Student: The target is a terminase from Faecalibaculum rodentium, possibly a single domain of it.

Target sequence: MKAKSKEFYKKRIIKDMTELGIYRPQFDQQIEQLAMTYYMRDLNLQQWEEADGFAQFIPYTNKAGATNISKHPGYLNNLQYGEQILKYLKSLGLTPTDAKKLNISLDTESDDFDDFVT

Starting minibinder, 94 residues: SDELEKEIDKLVDEEFSVSNLSSELKNLLEDIVEVFKYMFRNVVRNIVKEAIKNAEDEKERKKKIKEQKKFIKEQAKEMQKDLLKLLKQFLGLQ

Computed backbone of the complex, before any changes:
Amino acid sequence: MKAKSKEFYKKRIIKDMTELGIYRPQFDQQIEQLAMTYYMRDLNLQQWEEADGFAQFIPYTNKAGATNISKHPGYLNNLQYGEQILKYLKSLGLTPTDAKKLNISLDTESDDFDDFVT
Amino acid sequence: SDELEKEIDKLVDEEFSVSNLSSELKNLLEDIVEVFKYMFRNVVRNIVKEAIKNAEDEKERKKKIKEQKKFIKEQAKEMQKDLLKLLKQFLGLQ
């Protein structure tokens, strides 16, 4: 995977916000931060693939002789970027069909995810 | 190698499933979900390649891949758990 330019991500964000009718210049700073976060996430994926071939885990052996696995820093970084991207999307009202509706009425029961997983 | 890539795709489809996301949630989170699937595909590729690097024939390769299926399932569960945690935080779910 090759990371795109920050301007590519910014252009995509502004296009999405414009199509939803929610773009305003007051959001430009948050849009820049979101674009940077997308860029850094994809750069992390690119560097992880180039350096370690997407190794997800680093094996180690504890003092008892058992072999354990810890998550690769590239994977952990992707989780952090994902979390930050979602926070920015929420703050900008970028939701699937109605940004204001989602921001206002996000009152979903905790068990709804069981339908998603199975 | 085309056959190996097809086997990897099959393992990914069998073990990493985020099917049944609502269409609305899927569209919003398609980017994040796609990144997780991409990462998992590459995790499986690395597990398979390491398992078969010293295999001498196709029979031994198939045996070594079969031995990894439990570990692949464990990785899928862990990645799905991480993905669900992100989605729940975004939606304000507990």

Where is the site?

Tutor: The binder's second and third helices lie against a mostly helical surface, where target Trp48, Tyr75, Leu79 and Leu86 offer hydrophobic packing and target Arg41 and Lys71 offer positive charges. All structures and outcomes here come from computer prediction, not from experiment.

Student: What does L87H do?

Tutor: Binder Leu87, in helix 3, has no stable contact with the target. The variant scores below the parent, meaning the best design so far. Histidine finds no partner either, and the binder shifts, so direct contacts don't explain the loss.

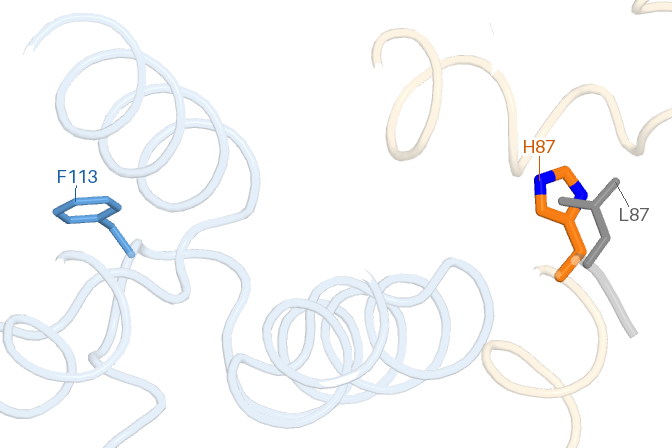
L87H near target Phe113, with the old side chain in gray, the new one in orange and target residues in blue. These views use one predicted model apiece and draw its polar contacts as dashes; the discussion ignores those that don't recur across predictions.

Student: How about D82Y/K88F?

Tutor: In helix 3, Asp82 forms a salt bridge with target Lys71, hydrogen-bonds to target Tyr75 and touches target Leu79, while Lys88 has no partner. This is a far poorer predicted binder, and it cannot be placed reliably. Losing the aspartate's polar bonds is a plausible cause, though either mutation could contribute.

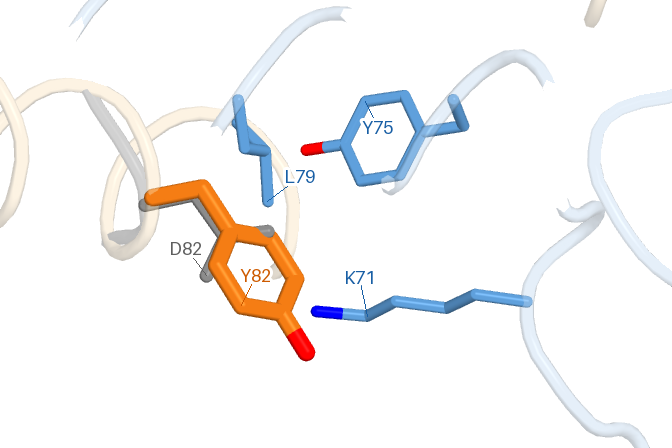
D82Y, overlaid on the parent's pose, with target Lys71, Tyr75 and Leu79.

Student: And L25N/L86Y?

Tutor: Leu25, in the loop before helix 2, makes no lasting contact, and Leu86 in helix 3 rests against target Glu83. The pair is expected to reduce affinity sharply. No dependable pose emerges, so it is unclear whether the polar asparagine or the bulky tyrosine is responsible.

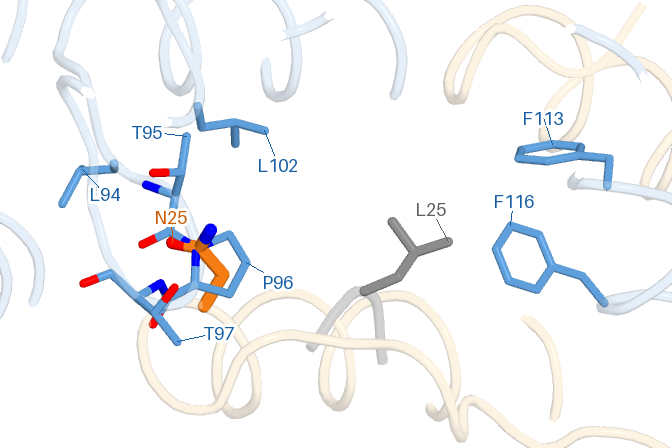
L25N, overlaid on the parent's pose, near target Leu94, Thr95, Pro96 and Leu102.

Student: What happens with E24Y/L84M/L87I?

Tutor: The binder's loop residue Glu24 and its Leu87 lack regular partners, while Leu84 in helix 3 touches target Phe113. The predicted effect is neutral. In a shifted pose, Tyr24 meets target Leu20 and hydrogen-bonds to the backbone of target Leu94, and Met84 and Ile87 both reach target Leu106. The new contacts may simply offset what is lost.

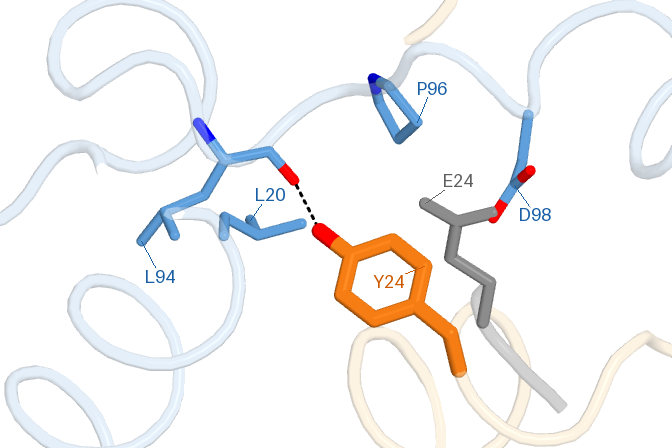
E24Y, with the parent overlaid on the new pose, near target Leu20, Leu94 and Pro96.

Student: What about N46A/E78D?

Tutor: Asn46 in helix 2 lies against target Phe54 and hydrogen-bonds to its backbone. Glu78 in helix 3 packs and pairs with target Lys71. The variant scores about level with the parent. The pose moves and Ala46 loses contact, but Asp78 keeps the salt bridge, suggesting that a shorter acid can serve.

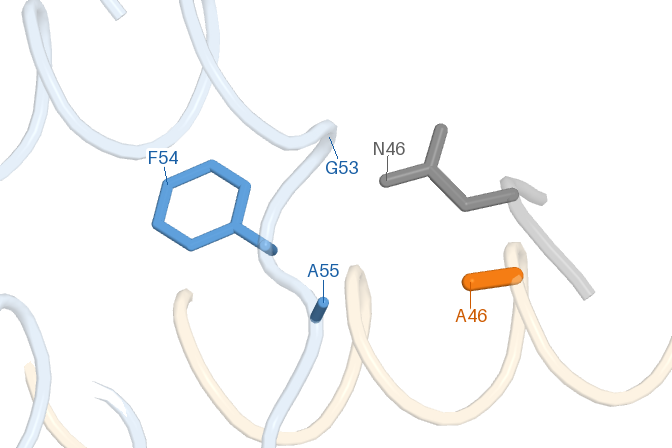
N46A beside target Gly53, Phe54 and Ala55.

Student: And A76G?

Tutor: Ala76, in helix 3, has no persistent target contact. The mutation is expected to enhance affinity, and this variant becomes the parent. Glycine makes no contact either, but the pose changes and binder Leu84 trades target Phe113 for Leu106. Glycine may let the helix settle differently, though the contacts don't establish that.

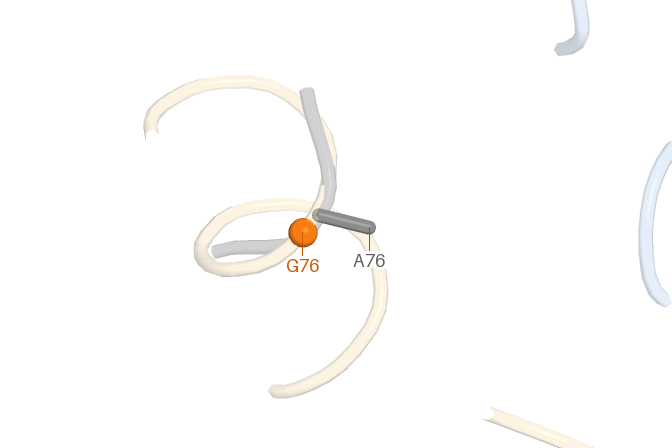
A76G, with the earlier binder overlaid on the new pose and no target residue near enough to draw.

Student: What does N20T/V35N do?

Tutor: Loop residue Asn20 has no regular partner, and Val35 in helix 2 sits against target Arg41 and Leu45. This is a better predicted binder, so both mutations carry forward. Thr20 reaches target Leu102, while Asn35 stays against target Arg41 and hydrogen-bonds to target Asn78. An amide can satisfy a polar neighbour as valine cannot, but the gain may come from either position.

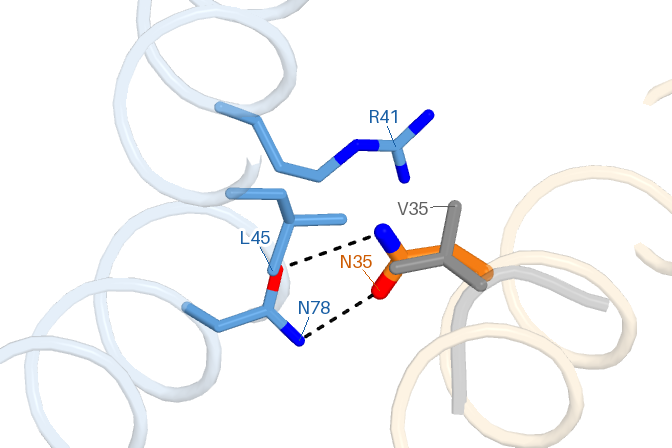
V35N among target Arg41, Leu45 and Asn78.

Student: How does E14K/I32V/N42Q fare?

Tutor: Glu14 in helix 1 makes no stable contact. In helix 2, Ile32 touches target Gly82 and Leu86, and Asn42 touches target Phe54. The predicted effect is positive, making this the new parent. Lys14 remains unengaged, Val32 meets target Ile85 and Leu86, and Gln42 keeps target Phe54. Binder Asn27 also gains target Arg12, while binder Leu28 gains target Ile13 and a hydrogen bond from its backbone to target Tyr38. Perhaps the smaller valine lets helix 2 sit closer, though its effect isn't isolated.

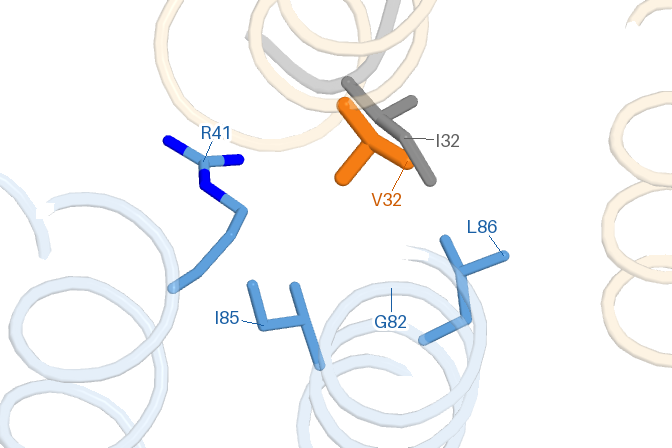
I32V with target Arg41, Gly82, Ile85 and Leu86.

Student: And V32L/M39I/N46S?

Tutor: All lie in helix 2. Val32 contacts target Ile85 and Leu86, Met39 nestles among target Trp48, Tyr75 and Asn78, and Asn46 touches target Phe54, now bonding to the backbone of target Gly53. Predicted affinity is essentially unchanged, and the parent stays. Leu32 retains target Leu86, Ile39 swaps target Tyr75 for Leu45, and Ser46 keeps only target Phe54. New packing elsewhere, including binder Phe36 on target Tyr75, may compensate.

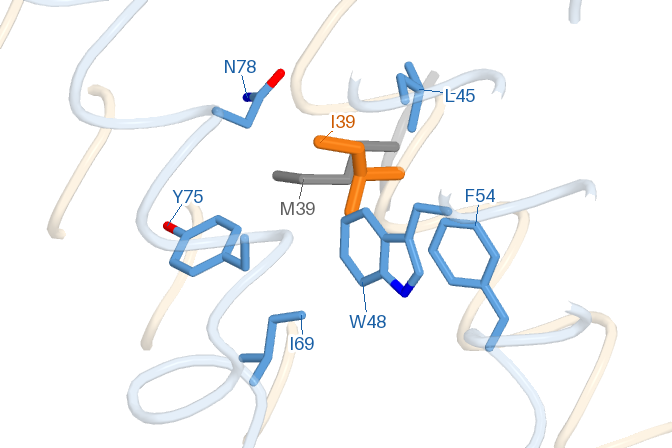
M39I among target Leu45, Trp48, Tyr75 and Asn78.

Student: What about E15V?

Tutor: Glu15, in helix 1, has no consistent target partner. The mutation is expected to reduce affinity. Val15 and binder Leu11 now meet target Phe113, but contacts with target Lys101, Arg12 and Ile13 disappear. Engaging helix 1 may come at the expense of the existing interface.

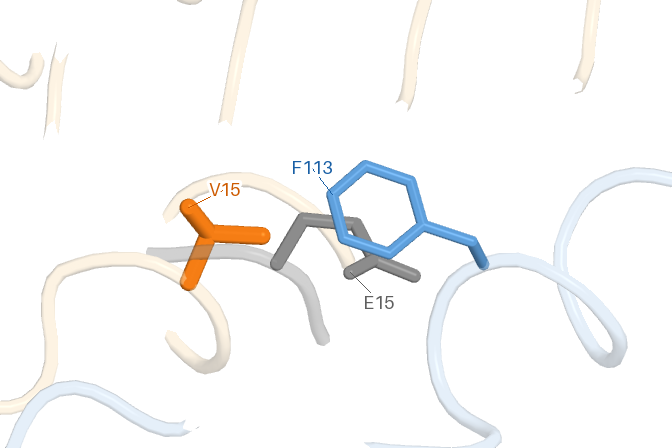
E15V beside target Phe113.

Student: What comes of L28I/V44A?

Tutor: In helix 2, Leu28 fits among target Ile13, Asp16, Leu89 and Leu94, with its backbone bonded to target Tyr38. Val44 has no lasting contact. The variant is a poorer predicted binder. Ile28 keeps only target Leu89 and Leu94. Isoleucine branches nearer the backbone and may fill this pocket less well, although V44A could also matter.

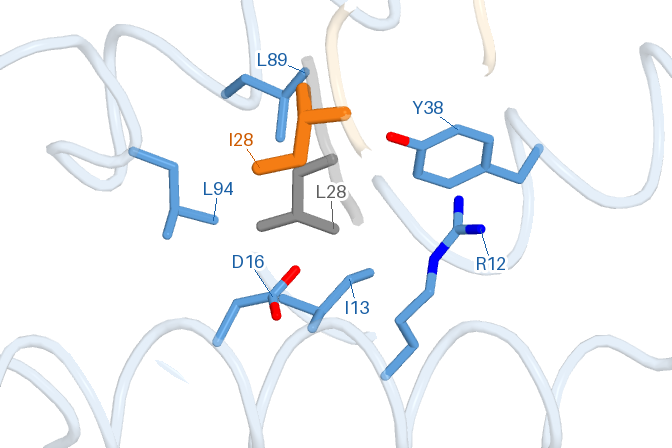
L28I surrounded by target Ile13, Asp16, Tyr38, Leu89 and Leu94.

Student: And Y38V/Q75V?

Tutor: The binder's own Tyr38, in helix 2, leans on target Met1 and Leu45, while Gln75 in helix 3 grazes target Phe57. The predicted effect is negative. Val75 settles against target Phe57, but Val38 holds only target Leu45. Losing the aromatic ring's reach may outweigh the added packing.

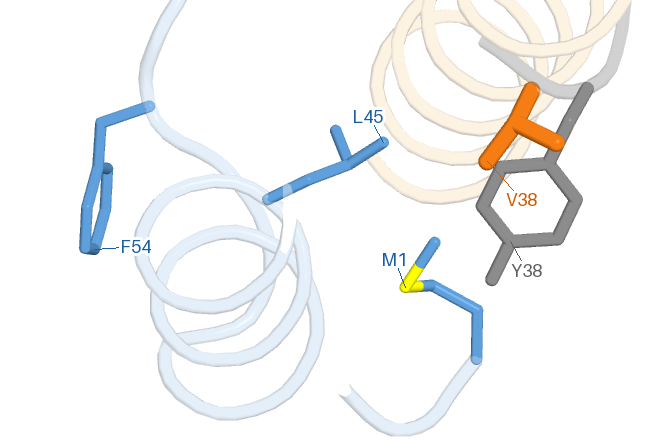
Y38V near target Met1, Leu45 and Phe54.

Student: How about S19L/L28I/Q75V?

Tutor: Loop residue Ser19 brushes target Asn103, Ile104 and Ser105, Leu28 occupies its pocket, and Gln75 skims target Phe57. This variant scores below the parent. Leu19 meets target Ile104 and Val75 meets target Phe57, but Ile28 loses target Ile13 and the backbone bond. Binder residues 20 to 22 also release the target's loop, so several disturbances may add up.

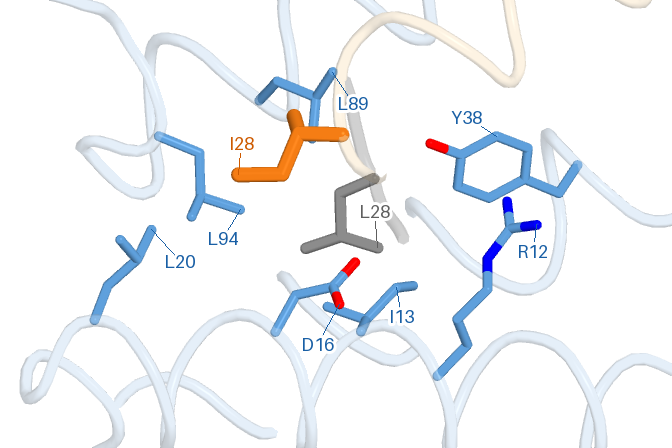
L28I with target Ile13, Asp16, Leu20, Leu89 and Leu94.

Student: What does N46S do alone?

Tutor: Asn46 has its hydrogen bond to the backbone of target Gly53 and its packing against target Phe54. The variant is a poorer predicted binder. Ser46 touches target Phe54 and Ile58 without that bond, and the pose shifts. Serine may be too short to reach the backbone. Yet serine and alanine both lose the bond in neutral combinations, so any cost seems to depend on context.

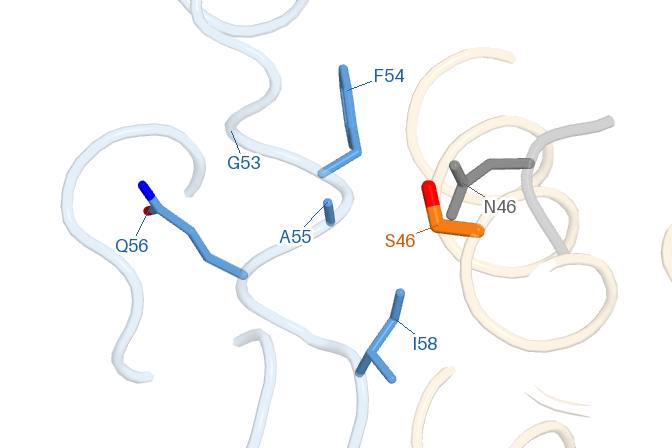
N46S near target Gly53, Phe54 and Ile58.

Student: And L21T/E24D?

Tutor: In the binder's loop, Leu21 rests on target Asn103, and Glu24 now touches and hydrogen-bonds to target Thr97. The variant scores about the same as the parent, which is retained. Thr21 bonds to the backbone of target Lys101, and Asp24 keeps the bond to target Thr97. Shorter polar groups apparently suffice here.

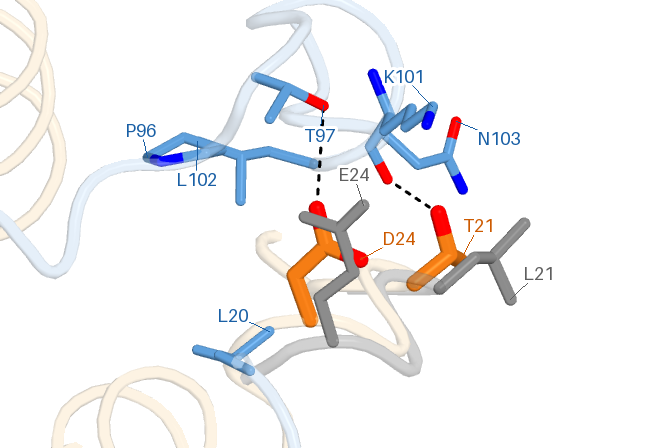
E24D and L21T with target Thr97, Lys101, Leu102 and Asn103.

Student: What happens with L28I/N35D/D82L?

Tutor: Leu28 fills its pocket, Asn35 touches target Arg41 and bonds to target Asn78, and Asp82 bonds to target Tyr75 and touches target Leu79. The predicted effect is strongly negative, with no trustworthy pose to inspect. Leucine cannot replace the aspartate's hydrogen bond, and both variants lacking Asp82 fall steeply, which suggests that it matters. Neither changes it alone, however.

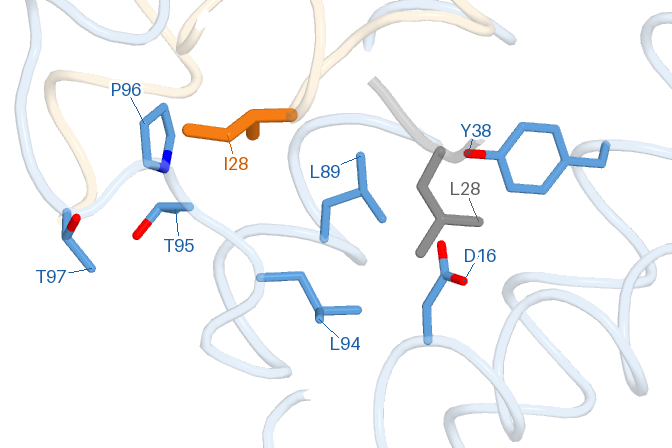
L28I, overlaid on the parent's pose, near target Asp16, Tyr38, Leu89 and Leu94.

Student: Which design is best overall?

Tutor: The one carrying E14K/N20T/I32V/V35N/N42Q/A76G, a far better predicted binder than the start, with a confidently modelled interface.

Final sequence: SDELEKEIDKLVDKEFSVSTLSSELKNLLEDVVENFKYMFRQVVRNIVKEAIKNAEDEKERKKKIKEQKKFIKEQGKEMQKDLLKLLKQFLGLQ

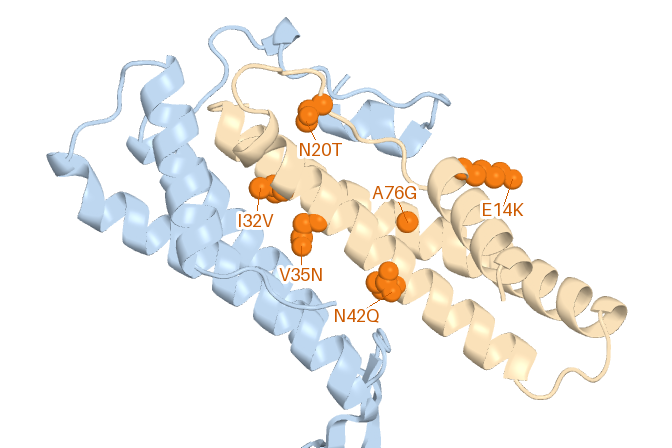
The final complex, with the target in pale blue, the binder in pale orange and side chains that differ from the start as orange spheres.

Student: So what does this target want from a binder?

Tutor: The predictions favor a hydrophobic face spanning two helices. On helix 2, that means leucine at 28 for the pocket around target Leu89, an aliphatic residue at 32 for target Leu86, aromatics at 36 and 38, and a nonpolar chain at 39 for target Trp48. On helix 3, Met79 meets target Tyr75 and Phe90 covers target Leu86 and Leu89, though neither is varied here.

They also favor well-placed polar groups: Asp31 for target Arg12 and Arg41, Asn35 for target Asn78, Asn46 for the target's backbone, an acid at 78 for target Lys71, and Asp82 for target Tyr75. Glycine is preferred over alanine at 76, and the binder's loop adds Thr20 against target Leu102.

They disfavor L87H, E15V and N46S alone, along with the combinations containing L28I or Y38V. The steepest predicted losses accompany replacing binder Asp82, or binder Leu25 and Leu86 together. Extra hydrophobic contacts at the edges bring no predicted gain in the variants that give up several established ones.